# Antibody changes against archaeal ribonuclease P protein component 1

The target is protein component 1 of archaeal ribonuclease P, an enzyme that processes tRNA precursors.

Target sequence: MNTIENVLKDELIGLHVEVVASKNKDQIGLKGRVVDETKNMLVIAQNSTEKKVYKAQTSFKFTLKDGQNVLVDGILLLARPEERIKKTIRKTRW

Starting antibody Fv: VH: QVHLEESGGGLVKPGGSLRLSCVASGFTFSNYEMSWIRQAPGKGLEWLSYISNNGDKTSNADSMKGRFTISRDNARSSLYLQVHSLRVEDTAVYYCARYILVLGSGSPLFDHWGQGTLVTVSS VL: QSALTQPPSASGTPGQRVTISCSGSSSNSLSNAVHWYQQLPGTAPKLLIYSNSRRPSGVPDRFSGSRSGTSASLAISGLRSEDEADYYCAARDSSTGGTVFGTGTKVTVL

Folding the sequences together gives this model.
């Protein structure tokens, strides 16, 4: 189960996601499910198409399995999960 | 299109009670944590309370403990604030706001606000 | 609750750059990220900047935020008459675990 504390540590595949900001303005508002992930990109399935989105230029809203929504700057998602686990994150919940 | 609409404000005498409501639309209400924030006339913003998405966790500012109760009804997409023992200094516009978590920020974020409902406490 | 400190007002002529500071109080050292809200006259607050410097969709890029140590700053470049509003910073309040807002800054376009 993905929680806010685990988002950086876990694979993102299967989460519902929305692009809420991007240097590529055509991608703002893209929503769907993450179907693939590389070091630098997320692949988001929207309807019957897949769109590739660069992490570094993009801010995302993920819906976690417990229903919580979280804003994540895509630069925090760069690198493989094991490298992301080394990052210290601040508590963002009550 | 995210929309929050507060209601239930009005004129009330000191010692009185009101129930404020906030109806949500344009998003899955049950996926979001919520807060109430108020603003006295000519004054700044004051956070009042928080409620988790399923309602099992709440948090309140010290200024409202014992007098205000936050609750929600996810089936009706509605947030409530029950206010009791009202005083003149409770006169304010009361806003509901959608809380959203920002990974790594450490600070609560209110990304959408309603228009507010005015509560006036006067003899 | 202790509010974050902002100047009560700031002004400029159209096209100028205006900056607004936000500094901590005894109960909040600004160790956490700062968010900014714009409140146009007679309206509800609207999210303007989050996580010190991020702009949500629909906010013009002439609004920018920054952070240095225990102080945060909002800048409005290319000032326009529609920017006349109250601006509030906000951050976690260590005493309650909730949010504390700044005292607010009224921006006037001359």
């Amino acid at each position: 189960m993905n929680t806010i504390e685990n988002v950086l540590k876990d694979e993102l595949i299967g989460l519902h996601v929305e692009v809420v900001a991007s240097k590529n303005k055509d991608q703002i508002g893209l929503k769907g499910r993450v179907v693939d992930e590389t070091k630098n990109m997320l692949v988001i399935a929207q309807n019957s198409t897949e769109k590739k989105v660069y992490k570094a230029q993009t801010s995302f809203k993920f819906t976690l399995k417990d229903g919580q929504n979280v804003l994540v700057d895509g630069i925090l998602l760069l690198a493989r999960p094991e490298e992301r686990i080394k990052k210290t994150i601040r508590k963002t919940r009550w | 299109q995210v929309h929050l609409e507060e209601s239930g404000g009005g004129l009330v005498k000191p010692g009185g009670s009101l129930r404020l409501s906030c109806v949500a639309s344009g998003f899955t209400f049950s996926n979001y944590e919520m807060s109430w924030i108020r603003q006295a006339p000519g004054k700044g913003l004051e956070w009042l309370s928080y409620i988790s998405n399923n309602g099992d966790k709440t948090s309140n500012a010290d200024s409202m403990k014992g007098r205000f109760t936050i609750s929600r009804d996810n089936a009706r997409s509605s947030l409530y604030l029950q206010v009791h023992s009202l005083r003149v200094e409770d006169t304010a516009v009361y806003y509901c706001a959608r809380y959203i978590l920002v990974l790594g920020s450490g600070s609560p974020l209110f990304d959408h606000w309603g228009q507010g409902t005015l509560v006036t406490v006067s003899s | 609750q202790s509010a974050l400190t902002q100047p009560p007002s700031a002004s400029g002529t159209p096209g100028q750059r205006v900056t607004i500071s936000c500094s901590g109080s005894s109960s909040n050292s600004l160790s956490n990220a700062v968010h900014w809200y714009q409140q146009l006259p007679g309206t509800a607050p609207k999210l303007l900047i989050y996580s010190n410097s991020r702009r949500p969709s629909g906010v013009p890029d002439r609004f920018s935020g920054s952070r240095s140590g225990t102080s945060a700053s909002l800048a409005i470049s290319g000032l326009r008459s529609e920017d006349e509003a109250d601006y509030y910073c906000a951050a976690r309040d260590s005493s309650t675990g909730g949010t504390v807002f700044g005292t607010g800054t009224k921006v006037t376009v001359l």

The site includes strand residues 20–22, 58–61 and 67–73, nearby helices, and the tail from I89 to W94. Antibody residues are marked HC (heavy chain) or LC (light chain), unmarked residues are the target's, and numbering is sequential along each chain.

All structures and effects come from comparing computed interfaces, not from measurement. Each mutant is judged against the baseline, the best design so far.

## CDR-H1 and other loop positions

What does HC N31->G do in CDR-H1?

Result: The mutant outperforms the starting design in silico and becomes the baseline. Asparagine rests against G67, whereas glycine hydrogen-bonds through its backbone to N69. Removing the side chain probably lets the loop approach the strand.

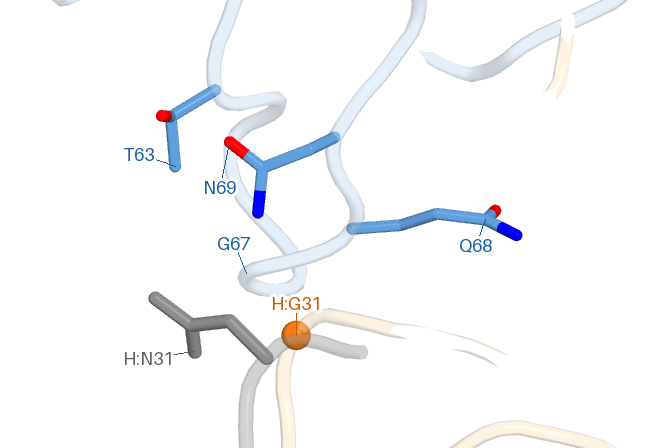
HC N31->G near target G67, Q68 and N69, with the old side chain gray, the new one orange and the target blue. Dashes in these pictures mark polar contacts in a single prediction; the description keeps to bonds found in a majority of the models.

How does HC G31->D compare?

Result: Predicted binding is far weaker, so glycine stays. Aspartate sits against G67, as asparagine did, and the backbone bonds to N69 disappear. Both side chains seem to obstruct a close approach.

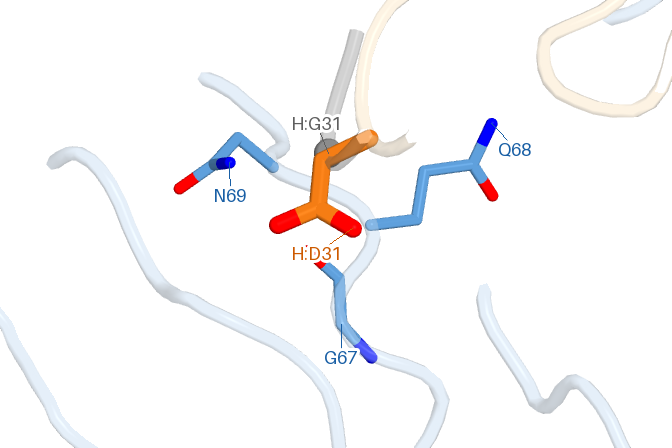
HC G31->D near target G67, Q68 and N69.

What follows from HC Y32->L + HC G106->D + LC S57->F + LC G97->A?

Result: The mutant ranks far worse and is dropped. In the baseline, HC Y32 hydrogen-bonds to K61 and lies against N69, while the other three positions make light or backbone contacts. Leucine cannot supply that hydrogen bond, but the modelled complex is too uncertain to blame any one change.

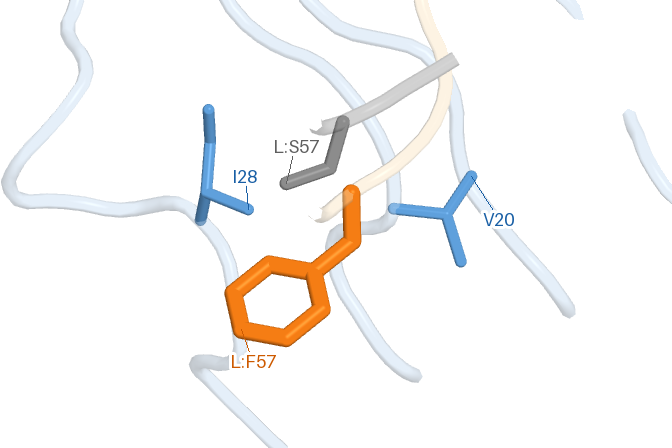
LC S57->F near target V20 and I28.

## The CDR2 loops and their surroundings

What is the effect of HC S52->N in CDR-H2?

Result: It is predicted to be harmless, with no gain, and the baseline stands. Neither polar side chain keeps in contact with the target.

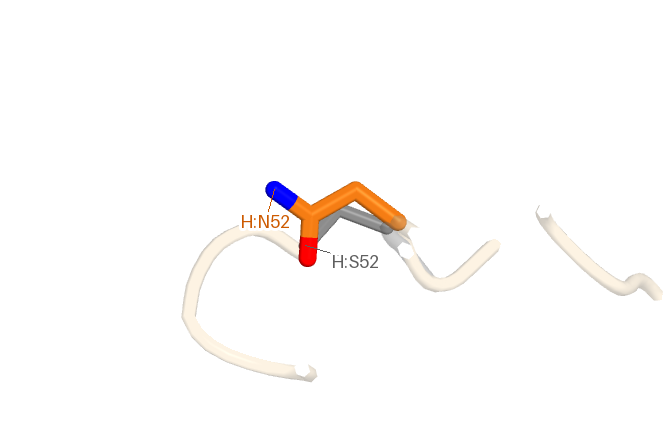
HC S52->N, with no target residue close enough to draw.

What happens with LC R54->W in CDR-L2?

Result: Computed binding goes up, and the change is kept. Arginine forms a salt bridge with D73. Tryptophan hydrogen-bonds to D73 and also lies across A21, S22, Q57, T58 and S59. Covering this surface with a broad ring apparently outweighs the lost charge pair.

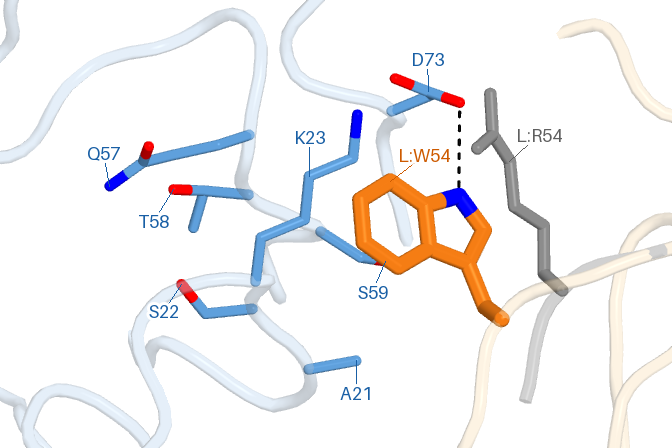
LC R54->W among target A21, S22, Q57, T58, S59 and D73.

How does HC S52->N fare on this baseline?

Result: It ranks about the same and is not adopted. Again, neither residue has a lasting target contact.

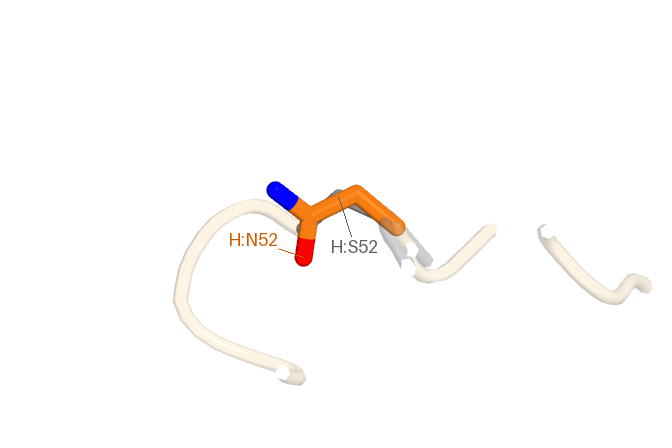
HC S52->N, with no target residue in drawing range.

What about HC S52->N + HC Y99->Q + HC V102->I + HC G106->R?

Result: Predicted binding is stronger, and all four changes enter the baseline. HC N52 remains out of contact. In CDR-H3, HC Q99 loses tyrosine's hydrogen bond to the T92 backbone, HC I102 meets L71 as valine did, and HC R106 approaches the like-charged R90. These contacts do not explain the gain, and no single change can be credited.

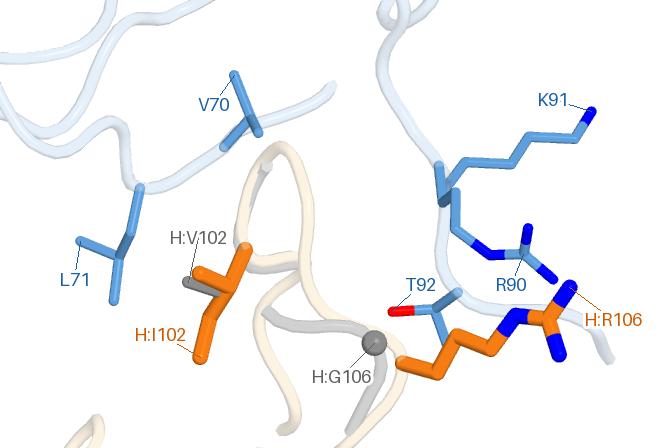
HC V102->I + HC G106->R near target L71, R90, K91 and T92.

Where does HC N53->G + HC S59->D + HC S105->Y + LC Y50->R rank?

Result: It underperforms in silico and is set aside. The HC positions touch the target lightly at most. At framework position LC 50, arginine retains tyrosine's S59 hydrogen bond and L71 contact and adds a salt bridge to D73, but loses A21. A flexible chain may fit this patch less well than a ring.

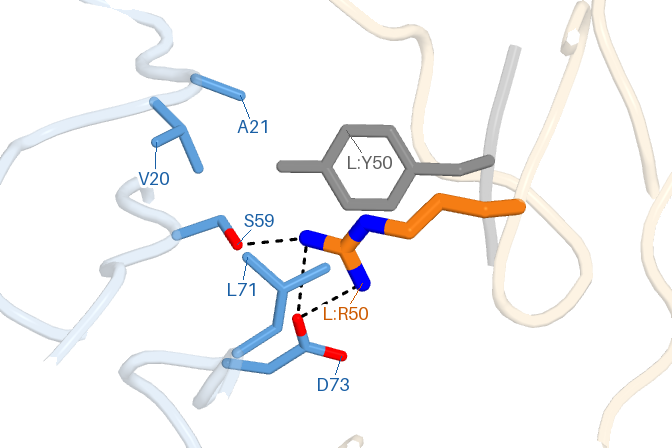
LC Y50->R near target A21, S59, L71 and D73.

## Around R93 and W94

What comes of HC E33->D in CDR-H1?

Result: Computed binding is essentially unchanged, so the baseline holds. Glutamate only grazes W94, while the shorter aspartate forms a salt bridge with R93. A new charge pair need not bring a net gain.

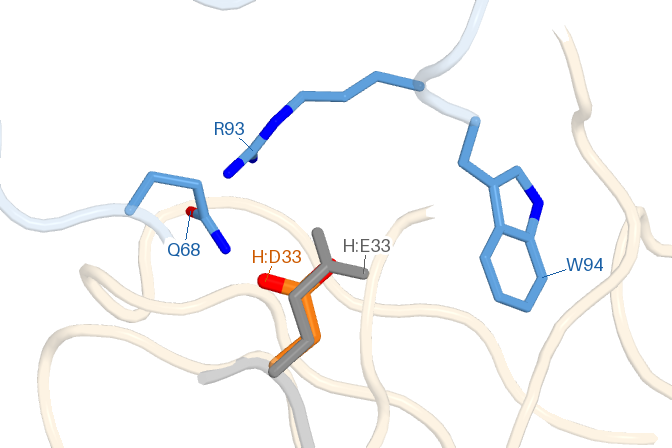
HC E33->D near target Q68, R93 and W94.

And HC E33->D + HC Y50->D?

Result: The pair is predicted to be helpful and is carried forward. In CDR-H2, tyrosine only brushes W94, whereas HC D50 contacts both R93 and W94 and forms a salt bridge with R93. HC D33 now hydrogen-bonds to W94. Since HC D33 alone is neutral, a small acid facing the basic tail at HC 50 likely makes the difference, perhaps with HC D33's help.

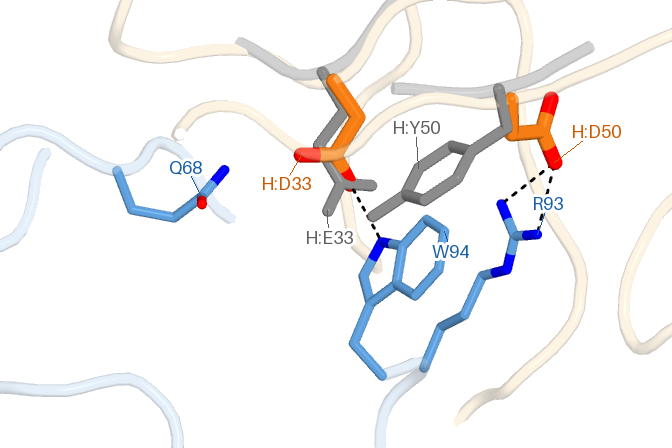
HC E33->D + HC Y50->D near target Q68, R93 and W94.

How does HC D50->E + HC L103->M + HC R106->E + LC Y50->T perform?

Result: Predicted binding is weaker, and nothing is kept. HC E50 preserves the R93 salt bridge, and HC E106 still lies against K91 and R93. HC M103 stays in leucine's hydrophobic patch, gaining E5 but losing V7 and I89. LC T50 gives up all of tyrosine's contacts, probably because it is too short. Either loss could contribute.

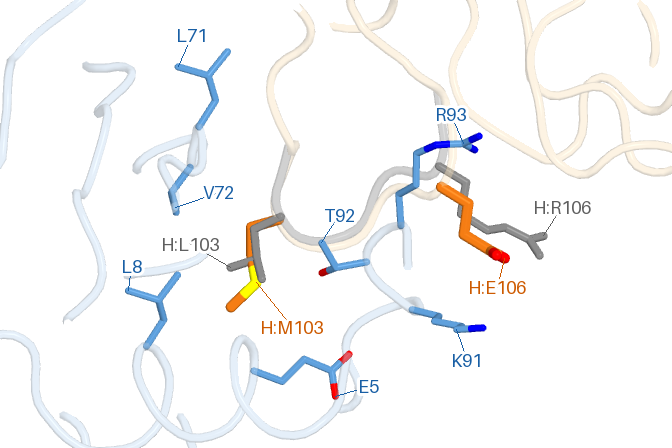
HC L103->M + HC R106->E near target E5, L8, V72, K91 and R93.

## Across the strands and tail

What does HC S59->H + HC I100->L + LC Y50->S + LC S57->D do?

Result: The mutant ranks worse and is discarded. HC H59 keeps serine's hydrogen bond to R93 and adds W94, HC L100 matches isoleucine's contacts, and LC D57 settles against I28. LC S50 no longer reaches A21, S59 or L71, making the missing ring a plausible, though not isolated, cause.

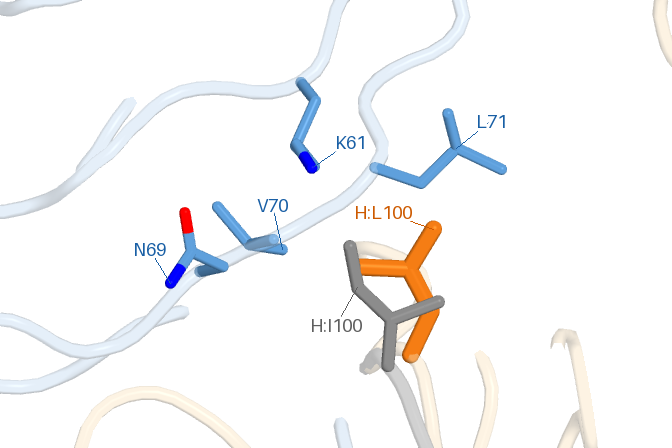
HC I100->L near target K61, N69, V70 and L71.

What is the outcome of HC D50->V + HC L101->D?

Result: Computed binding goes down, leaving the baseline in place. Valine touches W94 but cannot pair with R93. HC D101 keeps leucine's I4 contact and backbone bond to L71, loses Q68, and forms a salt bridge with R93, as HC D33 now does. Placing a charge beside hydrophobic I4 may cost more than these bridges return.

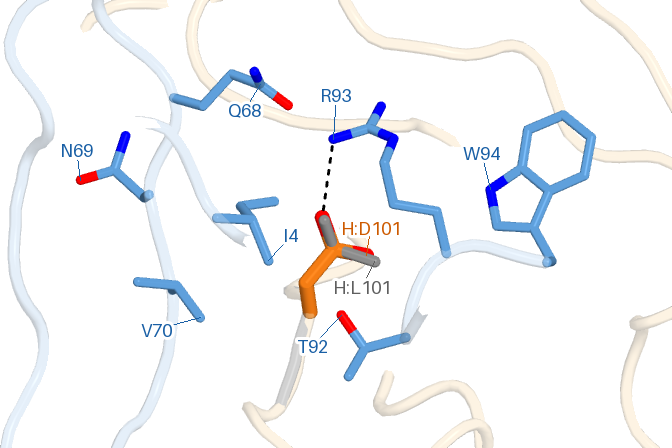
HC L101->D near target I4, Q68 and R93.

How does LC S31->G + LC N32->H play out in CDR-L1?

Result: The pair is predicted to be harmful and is not kept. The backbone hydrogen bond from LC S31 to R90 disappears, as does LC N32's faint contact there. Glycine's flexibility or histidine's bulk may shift the loop.

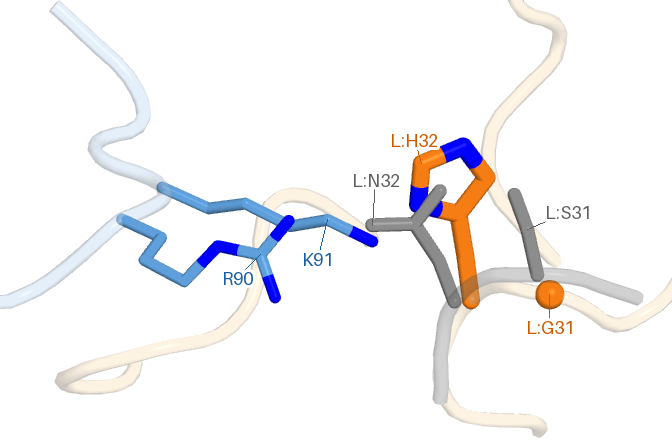
LC S31->G + LC N32->H near target R90 and K91.

What results from HC G31->D + HC D50->Y + HC K57->R + HC S105->E?

Result: The mutant underperforms by a wide margin in silico and is dropped. HC D31 forfeits the backbone bonds to Q68 and N69, and HC Y50 loses the R93 salt bridge. HC R57 bonds to the W94 backbone but nears the like-charged R93, while HC E105 loses serine's backbone bond to R93. HC G31->D is very unfavorable alone, so it probably contributes here.

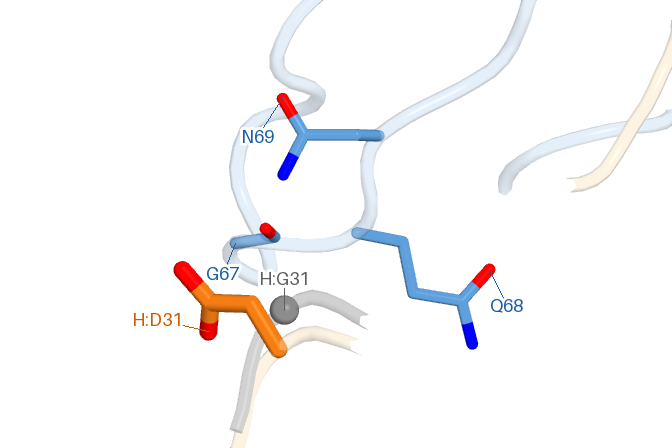
HC G31->D near target G67, Q68 and N69.

## What the target wants

The best design carries HC N31->G + HC E33->D + HC Y50->D + HC S52->N + HC Y99->Q + HC V102->I + HC G106->R + LC R54->W. It ranks far better than the start, with a confidently predicted interface.

Final sequence: VH: QVHLEESGGGLVKPGGSLRLSCVASGFTFSGYDMSWIRQAPGKGLEWLSDINNNGDKTSNADSMKGRFTISRDNARSSLYLQVHSLRVEDTAVYYCARQILILGSRSPLFDHWGQGTLVTVSS VL: QSALTQPPSASGTPGQRVTISCSGSSSNSLSNAVHWYQQLPGTAPKLLIYSNSWRPSGVPDRFSGSRSGTSASLAISGLRSEDEADYYCAARDSSTGGTVFGTGTKVTVL

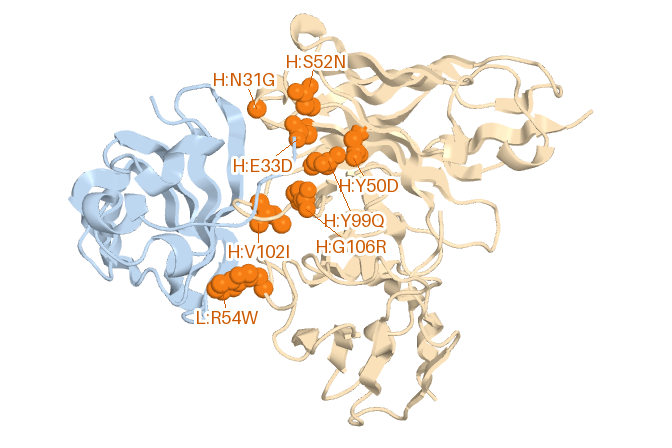
The final complex, with the target pale blue, the antibody pale orange and changed side chains as orange spheres.

The predictions favor glycine at HC 31, bonding through its backbone to N69, and tryptophan at LC 54, covering the surface beside D73. For R93 and W94, they favor aspartate at HC 50, tested alongside HC D33.

The modelled core is hydrophobic HC 100–103, which covers I4, L8, L71 and V72 and pairs with the L71 backbone. HC Y32 at K61, LC S31 at R90 and LC Y50 at A21, S59 and L71 also look worth keeping, although they are changed only in combinations.

The predictions argue most clearly against aspartate at HC 31, and more tentatively against charge at HC 101 or losing the LC Y50 ring. Extra salt bridges alone do not reliably improve computed binding.